# Minibinder variants against a Paenibacillus acyl carrier protein

The target is an acyl carrier protein from Paenibacillus.

Target sequence: MDIGNQVRMLMSVDGCGILQAGEIQDTRTLYDIGLDSLRFMELVILLEERFGIELPDDILEVEPETMVSDIIGAVEACLIKKREQSSYGLTGDEANG

Starting binder sequence: SLERFVEEFIDELQRMAREARDAGLFDLYETLRRLADRFERMYEEIVERRRRGELDEEEEREAFRAILRMLRRVFKRLFEYMRREARRQ

The predicted pose of the binder on its target:
């Protein structure tokens, strides 16, 4: 499953957002797709649970210019770091389900 | 115990949700309700895995510790959000 597709799904009506997943393009800003601070707070939890990651605190400060691709990139970076640590994290359940 | 702390934070989210509803803060209420429900499901999954013998004692503690870290960060952001909303009024 494509990580970008999963992130966009969580940003959509199927997660915490107001648009269909197909309307969410990587170059759109979070503000443009209707993710206010409350919905973003929810998104962070959805992402952390879905992928078994802990997003860094600096990404958690939403900026008007933050793009969908910025969030996807942050998730991907966390997953790479988690894979490199493989035996230390609590990853079993999140990776499979 | 870590498990008890997780339960207490989830209970606090539920109480905050009721207070938000009573105050007419509908968007905050819905966010708090959904967060509490999600953390409750995470908590219950750990308990079920423990009951099935799928977690040793250390794995269980690490799982609750991860949830507790998420909860502490959520409360920090919630208090910041509520502070900003109070200033707008």
């Amino acid at each position: 499953m494509d990580i970008g597709n999963q992130v966009r799904m969580l940003m959509s009506v199927d997660g915490c957002g107001i648009l269909q997943a197909g309307e969410i393009q990587d170059t759109r800003t979070l503000y443009d797709i209707g993710l206010d601070s409350l919905r973003f707070m929810e998104l962070v939890i959805l992402l952390e649970e879905r992928f078994g990651i802990e997003l860094p605190d600096d990404i958690l400060e939403v900026e008007p210019e933050t793009m969908v691709s910025d969030i996807i990139g942050a998730v991907e970076a966390c997953l790479i770091k988690k894979r490199e640590q493989s035996s230390y994290g609590l990853t079993g359940d999140e990776a499979n389900g | 115990s870590l498990e008890r702390f997780v339960e207490e934070f989830i209970d606090e989210l539920q109480r905050m949700a009721r207070e938000a509803r009573d105050a007419g803060l509908f968007d905050l209420y819905e966010t708090l309700r959904r967060l509490a429900d999600r953390f409750e499901r995470m908590y219950e999954e750990i308990v079920e895995r423990r009951r099935r013998g799928e977690l040793d004692e250390e794995e269980e503690r690490e799982a609750f510790r991860a949830i507790l870290r998420m909860l502490r960060r959520v409360f920090k952001r919630l208090f910041e959000y509520m502070r900003r909303e109070a200033r707008r009024q």

All structures and outcomes here are computed with a structural model, and none has been verified by experiment.

## Contacts around target L38 and E49

The first variant changes the binder's third helix, A to W at position 63 and Y to V at position 81. Predicted affinity decreases sharply relative to the starting design, which remains the reference, meaning the best design so far. In that design, binder Y81 rests against target L38, while binder A63 has no stable contact. The variant has no reliable bound pose, so the cause could be the smaller side chain at 81, the added bulk at 63, or both.

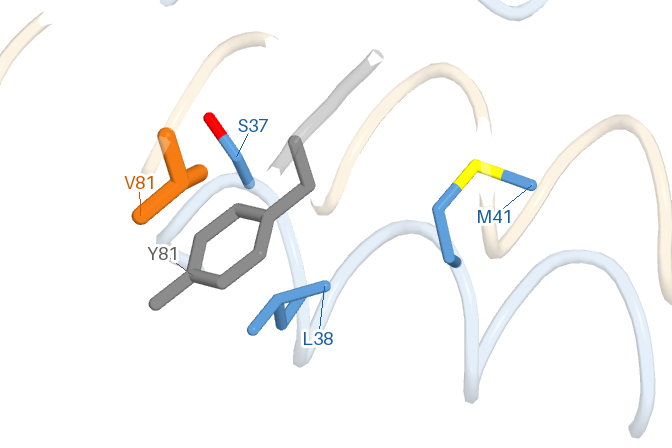
Y to V at binder position 81 near target S37, L38 and M41, with the old side chain in gray, the new one in orange and target residues in blue. The close-ups each come from a single predicted structure, whose polar contacts are dashed; the text goes by what most predictions agree on, which may be fewer bonds.

Mutating D to H at position 27, in the second helix, gives a large predicted gain. The aspartate only grazes target L38, whereas the histidine packs against it and hydrogen bonds to target D36. Binder L28 also comes into contact with target L38. Histidine probably suits this site because it replaces a negative charge near an acidic residue with a ring that offers both a hydrogen bond donor and a packing surface. This variant becomes the reference.

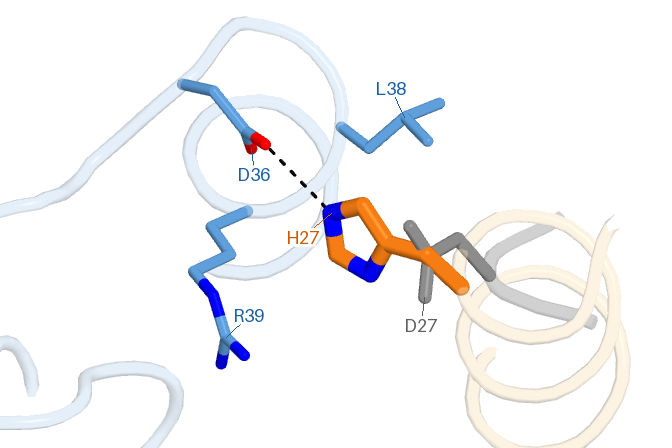
D to H at binder position 27, with target D36, L38 and R39.

M to I at position 42, in the same helix, is computed to be strongly unfavorable and is not kept. Both side chains lie against target E49, so the contacts do not explain the result. Isoleucine branches close to the backbone and may fit less easily than flexible methionine.

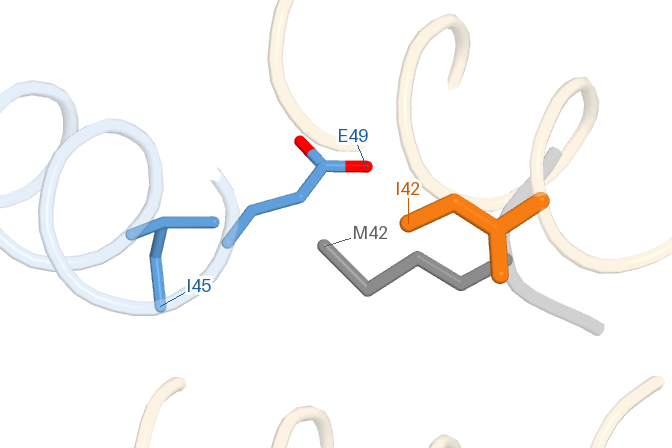
M to I at binder position 42, with target I45 and E49.

The next variant combines H to K at position 27 with R to K at position 69. It is less likely to bind, by the model, and the reference stands. Binder K27 lacks the hydrogen bond to target D36 and only brushes target L38. In the third helix, binder K69 keeps the arginine's salt bridge to target E54 and also packs against that residue. The contacts point toward position 27, although the two mutations are not separated.

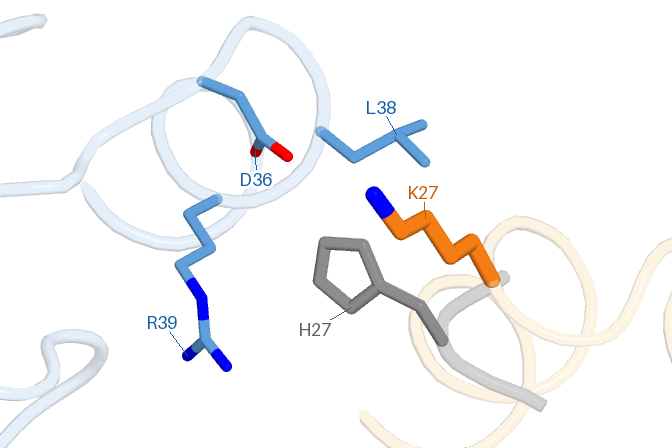
H to K at binder position 27, with target D36, L38 and R39.

## The third helix at target E54 and L38

R to F at position 69, together with Y to N at position 81, produces a large predicted loss. The model cannot place this variant with confidence, and it is dropped. Phenylalanine cannot reproduce the salt bridge from binder R69 to target E54, and small, polar asparagine is a poor substitute for a ring against target L38. Either change could contribute.

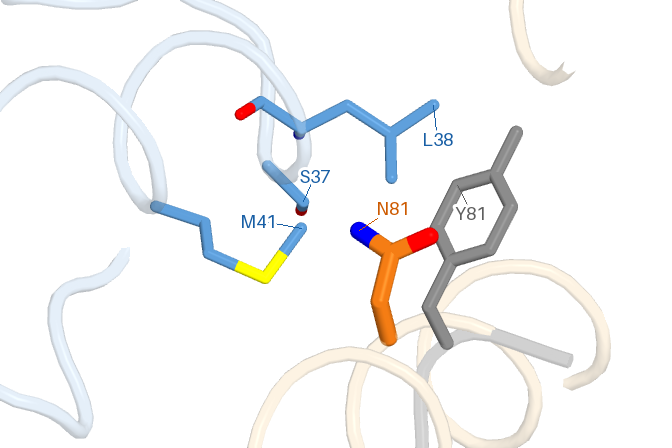
Y to N at binder position 81, with target S37, L38 and M41.

With L to A at position 28 and Y to F at position 81, predicted affinity again falls steeply, and neither mutation is retained. Both original residues touch target L38, and no dependable pose emerges without them. Alanine removes most of the leucine's nonpolar surface, while phenylalanine removes only the tyrosine's hydroxyl. The first is the larger chemical change, but the pair does not show which matters.

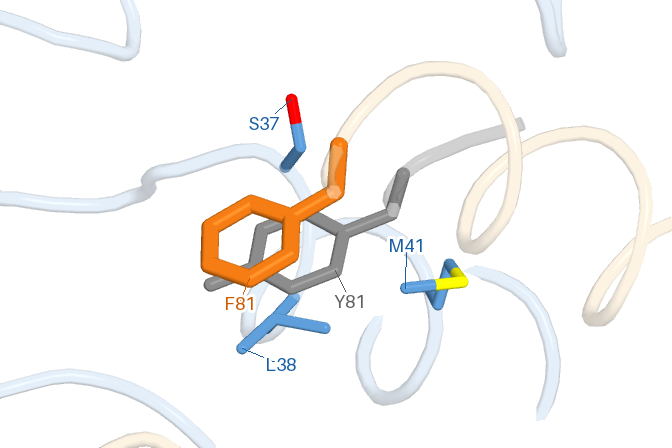
Y to F at binder position 81, with target S37, L38 and M41.

On its own, R to Y at position 69 is computed to be unfavorable. The tyrosine packs against target E54 and hydrogen bonds to it, but the arginine's salt bridge is gone, as is the one between binder R73 and the same glutamate. A neutral hydrogen bond appears not to make up for charge pairing here, and the reference keeps its arginine.

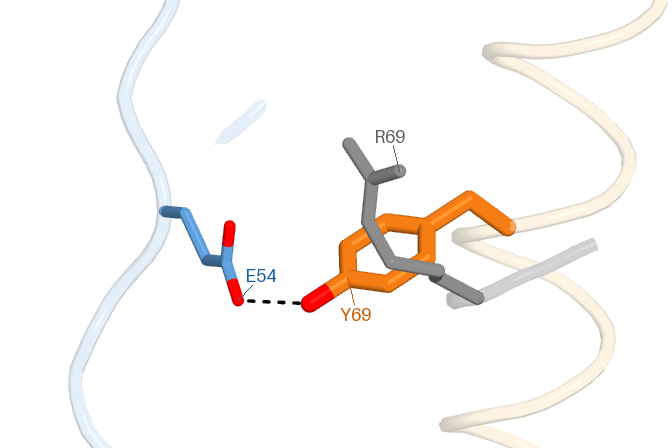
R to Y at binder position 69, with target E54.

## The region around target M41, E42 and I45

Replacing R with Q at position 34, in the second helix, makes the binder much less likely to bind, by the model. Binder R34 lies along target E42 and forms a salt bridge with it, despite the like charge of target R39 nearby. With glutamine, the model finds no convincing pose. This single mutation, which is rejected, suggests that pairing with target E42 outweighs any repulsion.

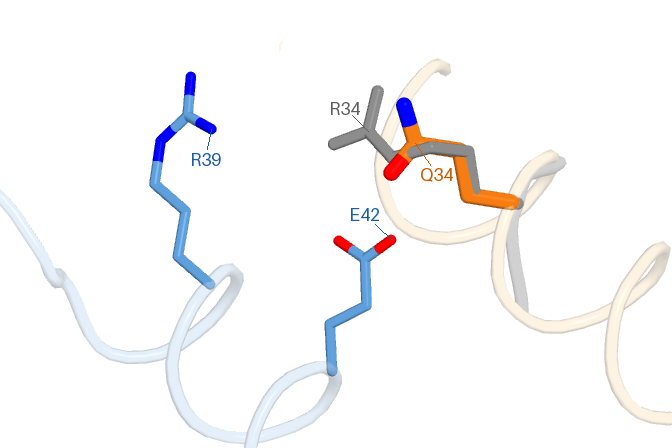
R to Q at binder position 34, with the variant laid onto the earlier design's pose beside target R39 and E42.

R to K at position 77 and L to I at position 78 together leave predicted affinity about the same. Like the arginine, binder K77 packs against target M41 and hydrogen bonds to the backbone of target L60, though it no longer packs on that leucine. Binder I78 loses the leucine's contact with target M41. Binder V74 gains a contact with target M41, and binder L35 one with target I45, which may compensate. The reference is unchanged.

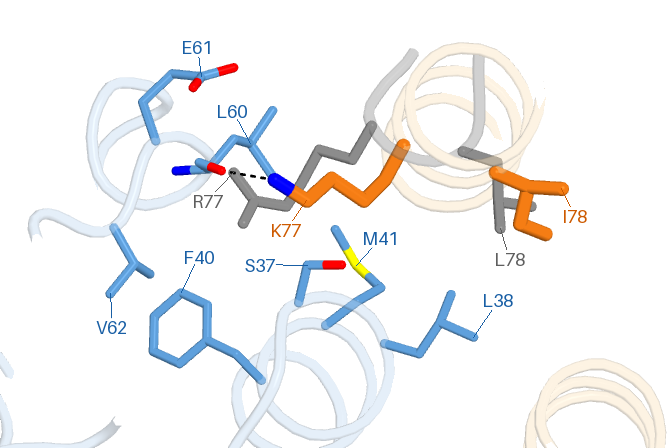
R to K at binder position 77 and L to I at position 78, with target residues including M41 and L60.

The next variant carries D to R at position 22 and R to A at position 38. Predicted affinity increases, and it becomes the reference. Position 22, in the first helix, has no steady target contact with either residue. Binder A38 gives up the arginine's salt bridge to target E49 and its packing on target I45 and L46, but binder R41 now pairs with target E49, and binder L35 meets target I45. Binder M70 loses contact with target I45, and binder R73 its salt bridge to target E54. These exchanges do not clearly explain the gain. Both replacing an aspartate with arginine against an acidic target and repacking around position 38 are possible causes.

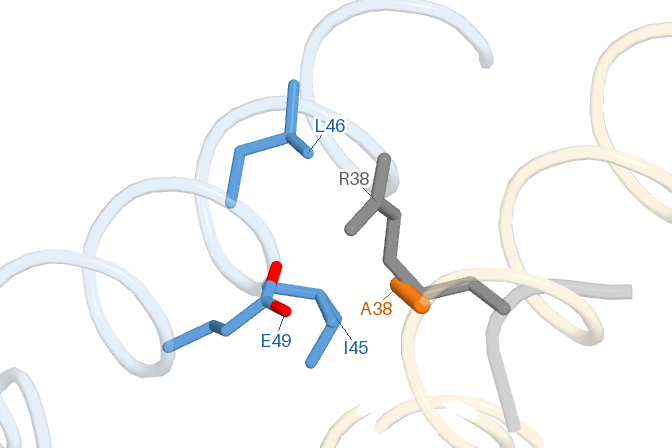
R to A at binder position 38, with target I45, L46 and E49.

A to R at position 38, combined with R to M at position 77, is computed to be favorable, and both mutations are carried forward in a new reference. The restored binder R38 packs on target L46 and takes the salt bridge to target E49 back from binder R41. At 77, the arginine packs only on target M41, while methionine reaches target M41, V44 and L60. New contacts form from binder T31 to target E42, binder L35 to target M41 and binder R69 to target E54, while binder M70 leaves target E48. A flexible, uncharged side chain plausibly suits the nonpolar patch facing position 77, although its effect is not isolated.

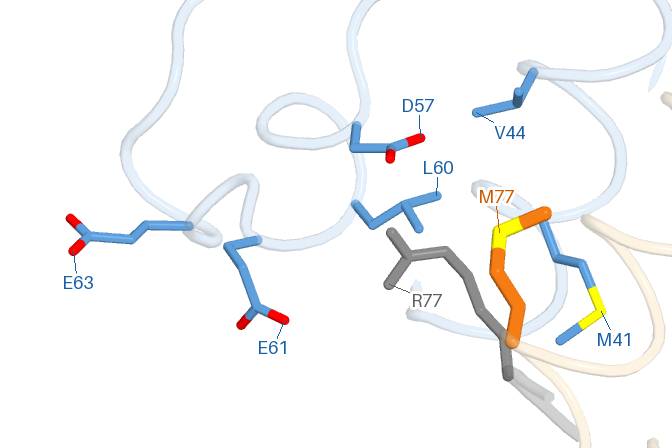
R to M at binder position 77, with target residues including M41, V44 and L60.

A large predicted loss follows I to A at position 67 and V to I at position 74, so both are discarded. Binder I74 adds target M41 to the valine's contact with target I45. However, binder L35 loses both of those partners, and binder K76 loses target L60. The larger side chain may crowd the interface. Position 67 has no lasting target contact before or after, but shrinking it could weaken the binder's own core.

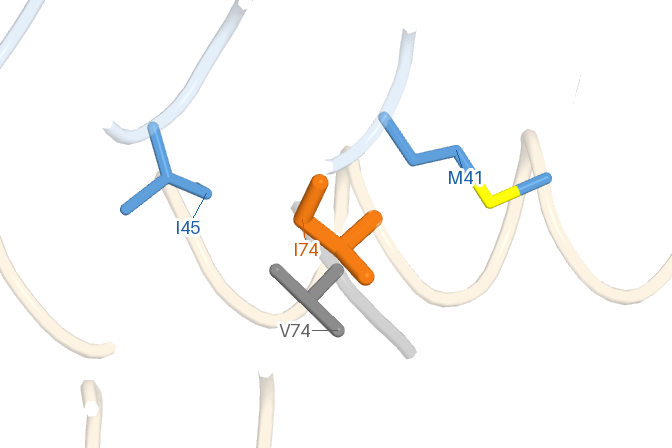
V to I at binder position 74, with target M41 and I45.

## The second helix from target D36 to E49

H to M at position 27 with T to K at position 31 is computed to be highly unfavorable and is not adopted. In the reference, binder H27 hydrogen bonds to target D36 and packs on target L38 and R39, while binder T31 touches target L38 and E42. The variant's placement is too uncertain to assign contacts. Methionine cannot donate the histidine's hydrogen bond, and lysine may be too long for the threonine's site.

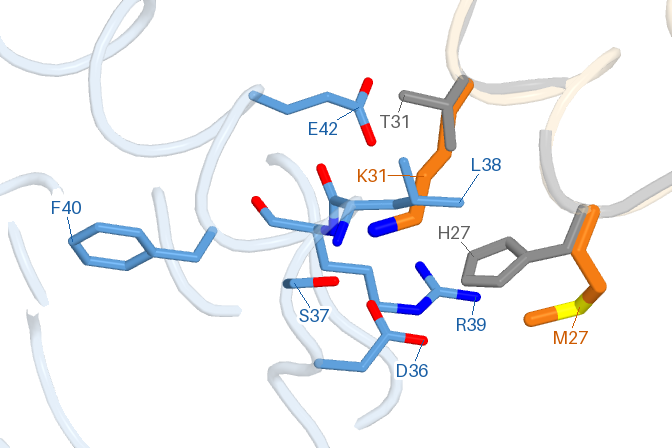
H to M at binder position 27 and T to K at position 31, with the variant laid onto the earlier design's pose near target D36, L38, R39 and E42.

Predicted affinity decreases markedly with L to F at position 35 and F to Y at position 39, leaving the reference in place. Both original residues pack on target I45. Binder F35 keeps only the contacts with target M41 and E42, and binder Y39 just skims target I45 and E49. Binder T31, R38 and M42 also lose packing contacts. Binder R73 and M77 now touch target I45, and binder Y81 touches target S37, but this apparently does not offset the poorer fit of the second helix.

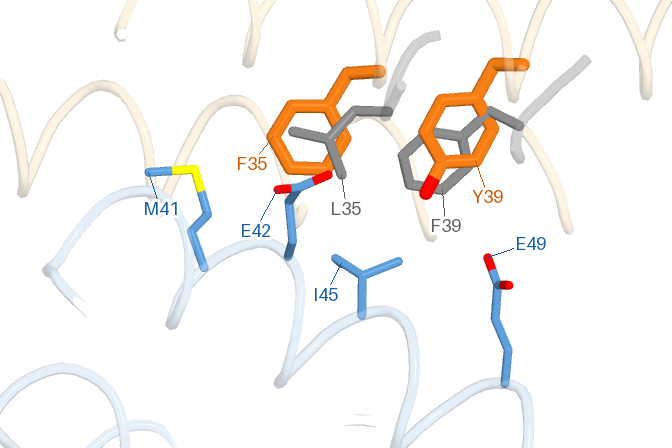
L to F at binder position 35 and F to Y at position 39, with target M41, E42, I45 and E49.

A variant with R to H at position 34 and F to E at position 39 is far less likely to bind, by the model, and is set aside. The binder adopts a different pose in which neither new residue holds a target contact. The salt bridge to target E42 and the aromatic packing on target I45 both disappear. A glutamate probably suits this nonpolar site, flanked by acidic residues, poorly.

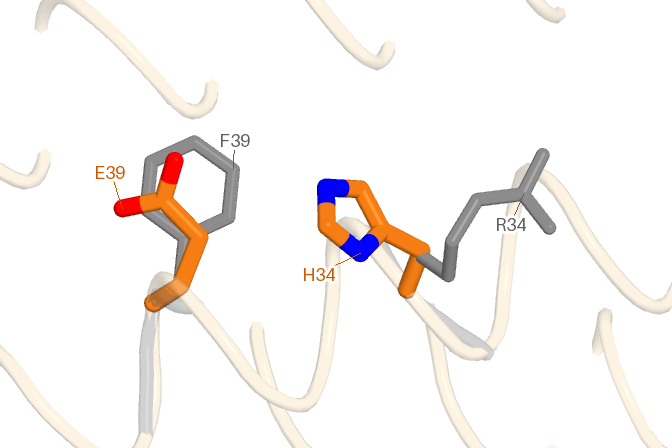
R to H at binder position 34 and F to E at position 39, with the old binder laid onto the new pose and no target residue close enough to draw.

L to N at position 35 and R to H at position 38 bring a large predicted loss and are not kept. The pose shifts here too, and neither replacement steadily touches the target. Binder L35 had covered target M41, E42 and I45, and binder R38 had engaged target L46 and E49. Since an earlier variant tolerates alanine at 38, the polar residue at 35 is the likelier cause, though this is not tested separately.

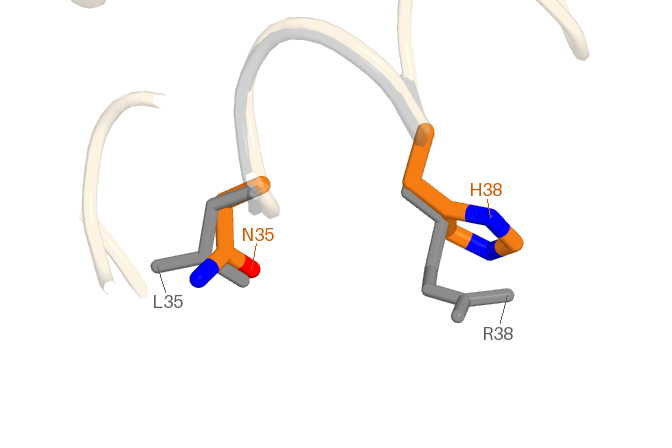
L to N at binder position 35 and R to H at position 38, with the old binder laid onto the new pose and no target residue near enough to show.

T to G at position 31 is computed to be roughly neutral, so the reference retains threonine. Glycine loses the packing on target E42 and stays only marginally in touch with target L38. Binder H27 loses packing on target L38 and R39, and binder L35 on target I45. In exchange, binder R34 packs on target R39, while binder R38 packs on target E42 and hydrogen bonds to the backbone of target G15. These rearrangements seem to balance.

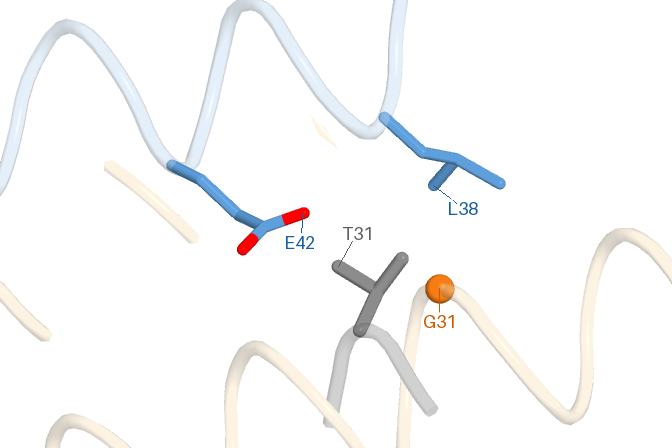
T to G at binder position 31, with target L38 and E42.

With R to F at position 34 and V to I at position 74, predicted affinity drops substantially, and the variant is rejected. Binder F34 packs on target E42, I45 and L46 but cannot form the salt bridge. Binder I74 contacts target M41 in place of target I45. Binder T31 gains a hydrogen bond to target E42, while binder L35, R38 and K76 lose packing contacts. The result agrees with a need for positive charge at 34, although isoleucine at 74 may also contribute.

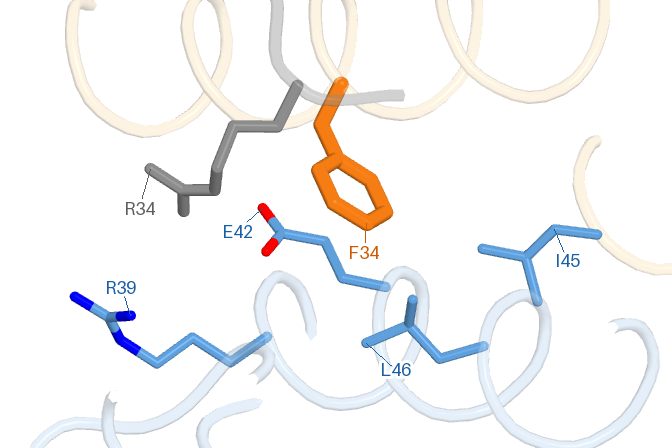
R to F at binder position 34, with target R39, E42, I45 and L46.

## The resulting interface

The best design overall differs from the start by D to R at position 22, D to H at position 27 and R to M at position 77. Its predicted affinity is much higher, and its interface is modelled with confidence.

Final binder sequence: SLERFVEEFIDELQRMAREARRAGLFHLYETLRRLADRFERMYEEIVERRRRGELDEEEEREAFRAILRMLRRVFKMLFEYMRREARRQ

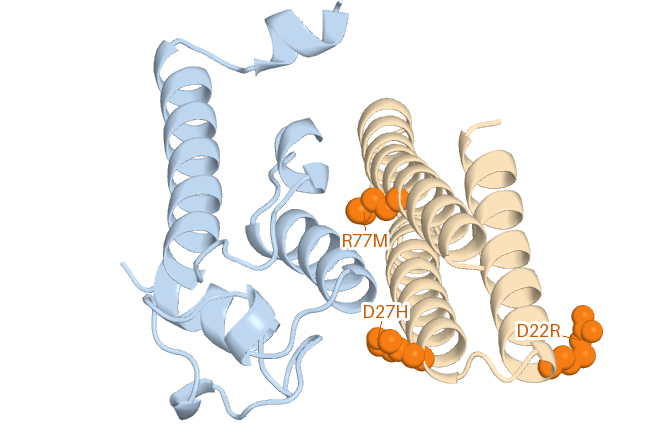
The final complex, with the target in pale blue, the binder in pale orange and the side chains that differ from the start as orange spheres.

The predictions favor a binder that covers the target's nonpolar surface and pairs with the acidic residues around it. Binder L28 and Y81 flank target L38, and binder L35, F39, M70 and V74 gather on target I45. Binder M77 spans target M41, V44 and L60, with L78 and K76 alongside. Among the polar contacts, the best supported are histidine at binder position 27 facing target D36, arginine at 34 facing target E42, and a positive charge at 69 facing target E54. Binder R73 pairs with target E48 and D57, and binder R38 with target E49, although binder R41 can take over that role. Position 31 tolerates glycine as well as threonine.

The model disfavors aspartate at binder position 27, uncharged residues at 34 or 69, and isoleucine in place of methionine at 42. Bulkier or more polar residues at 35 and 39, isoleucine at 74 and replacements of Y81 also accompany predicted losses, but only in paired mutations, so the case against each is weaker.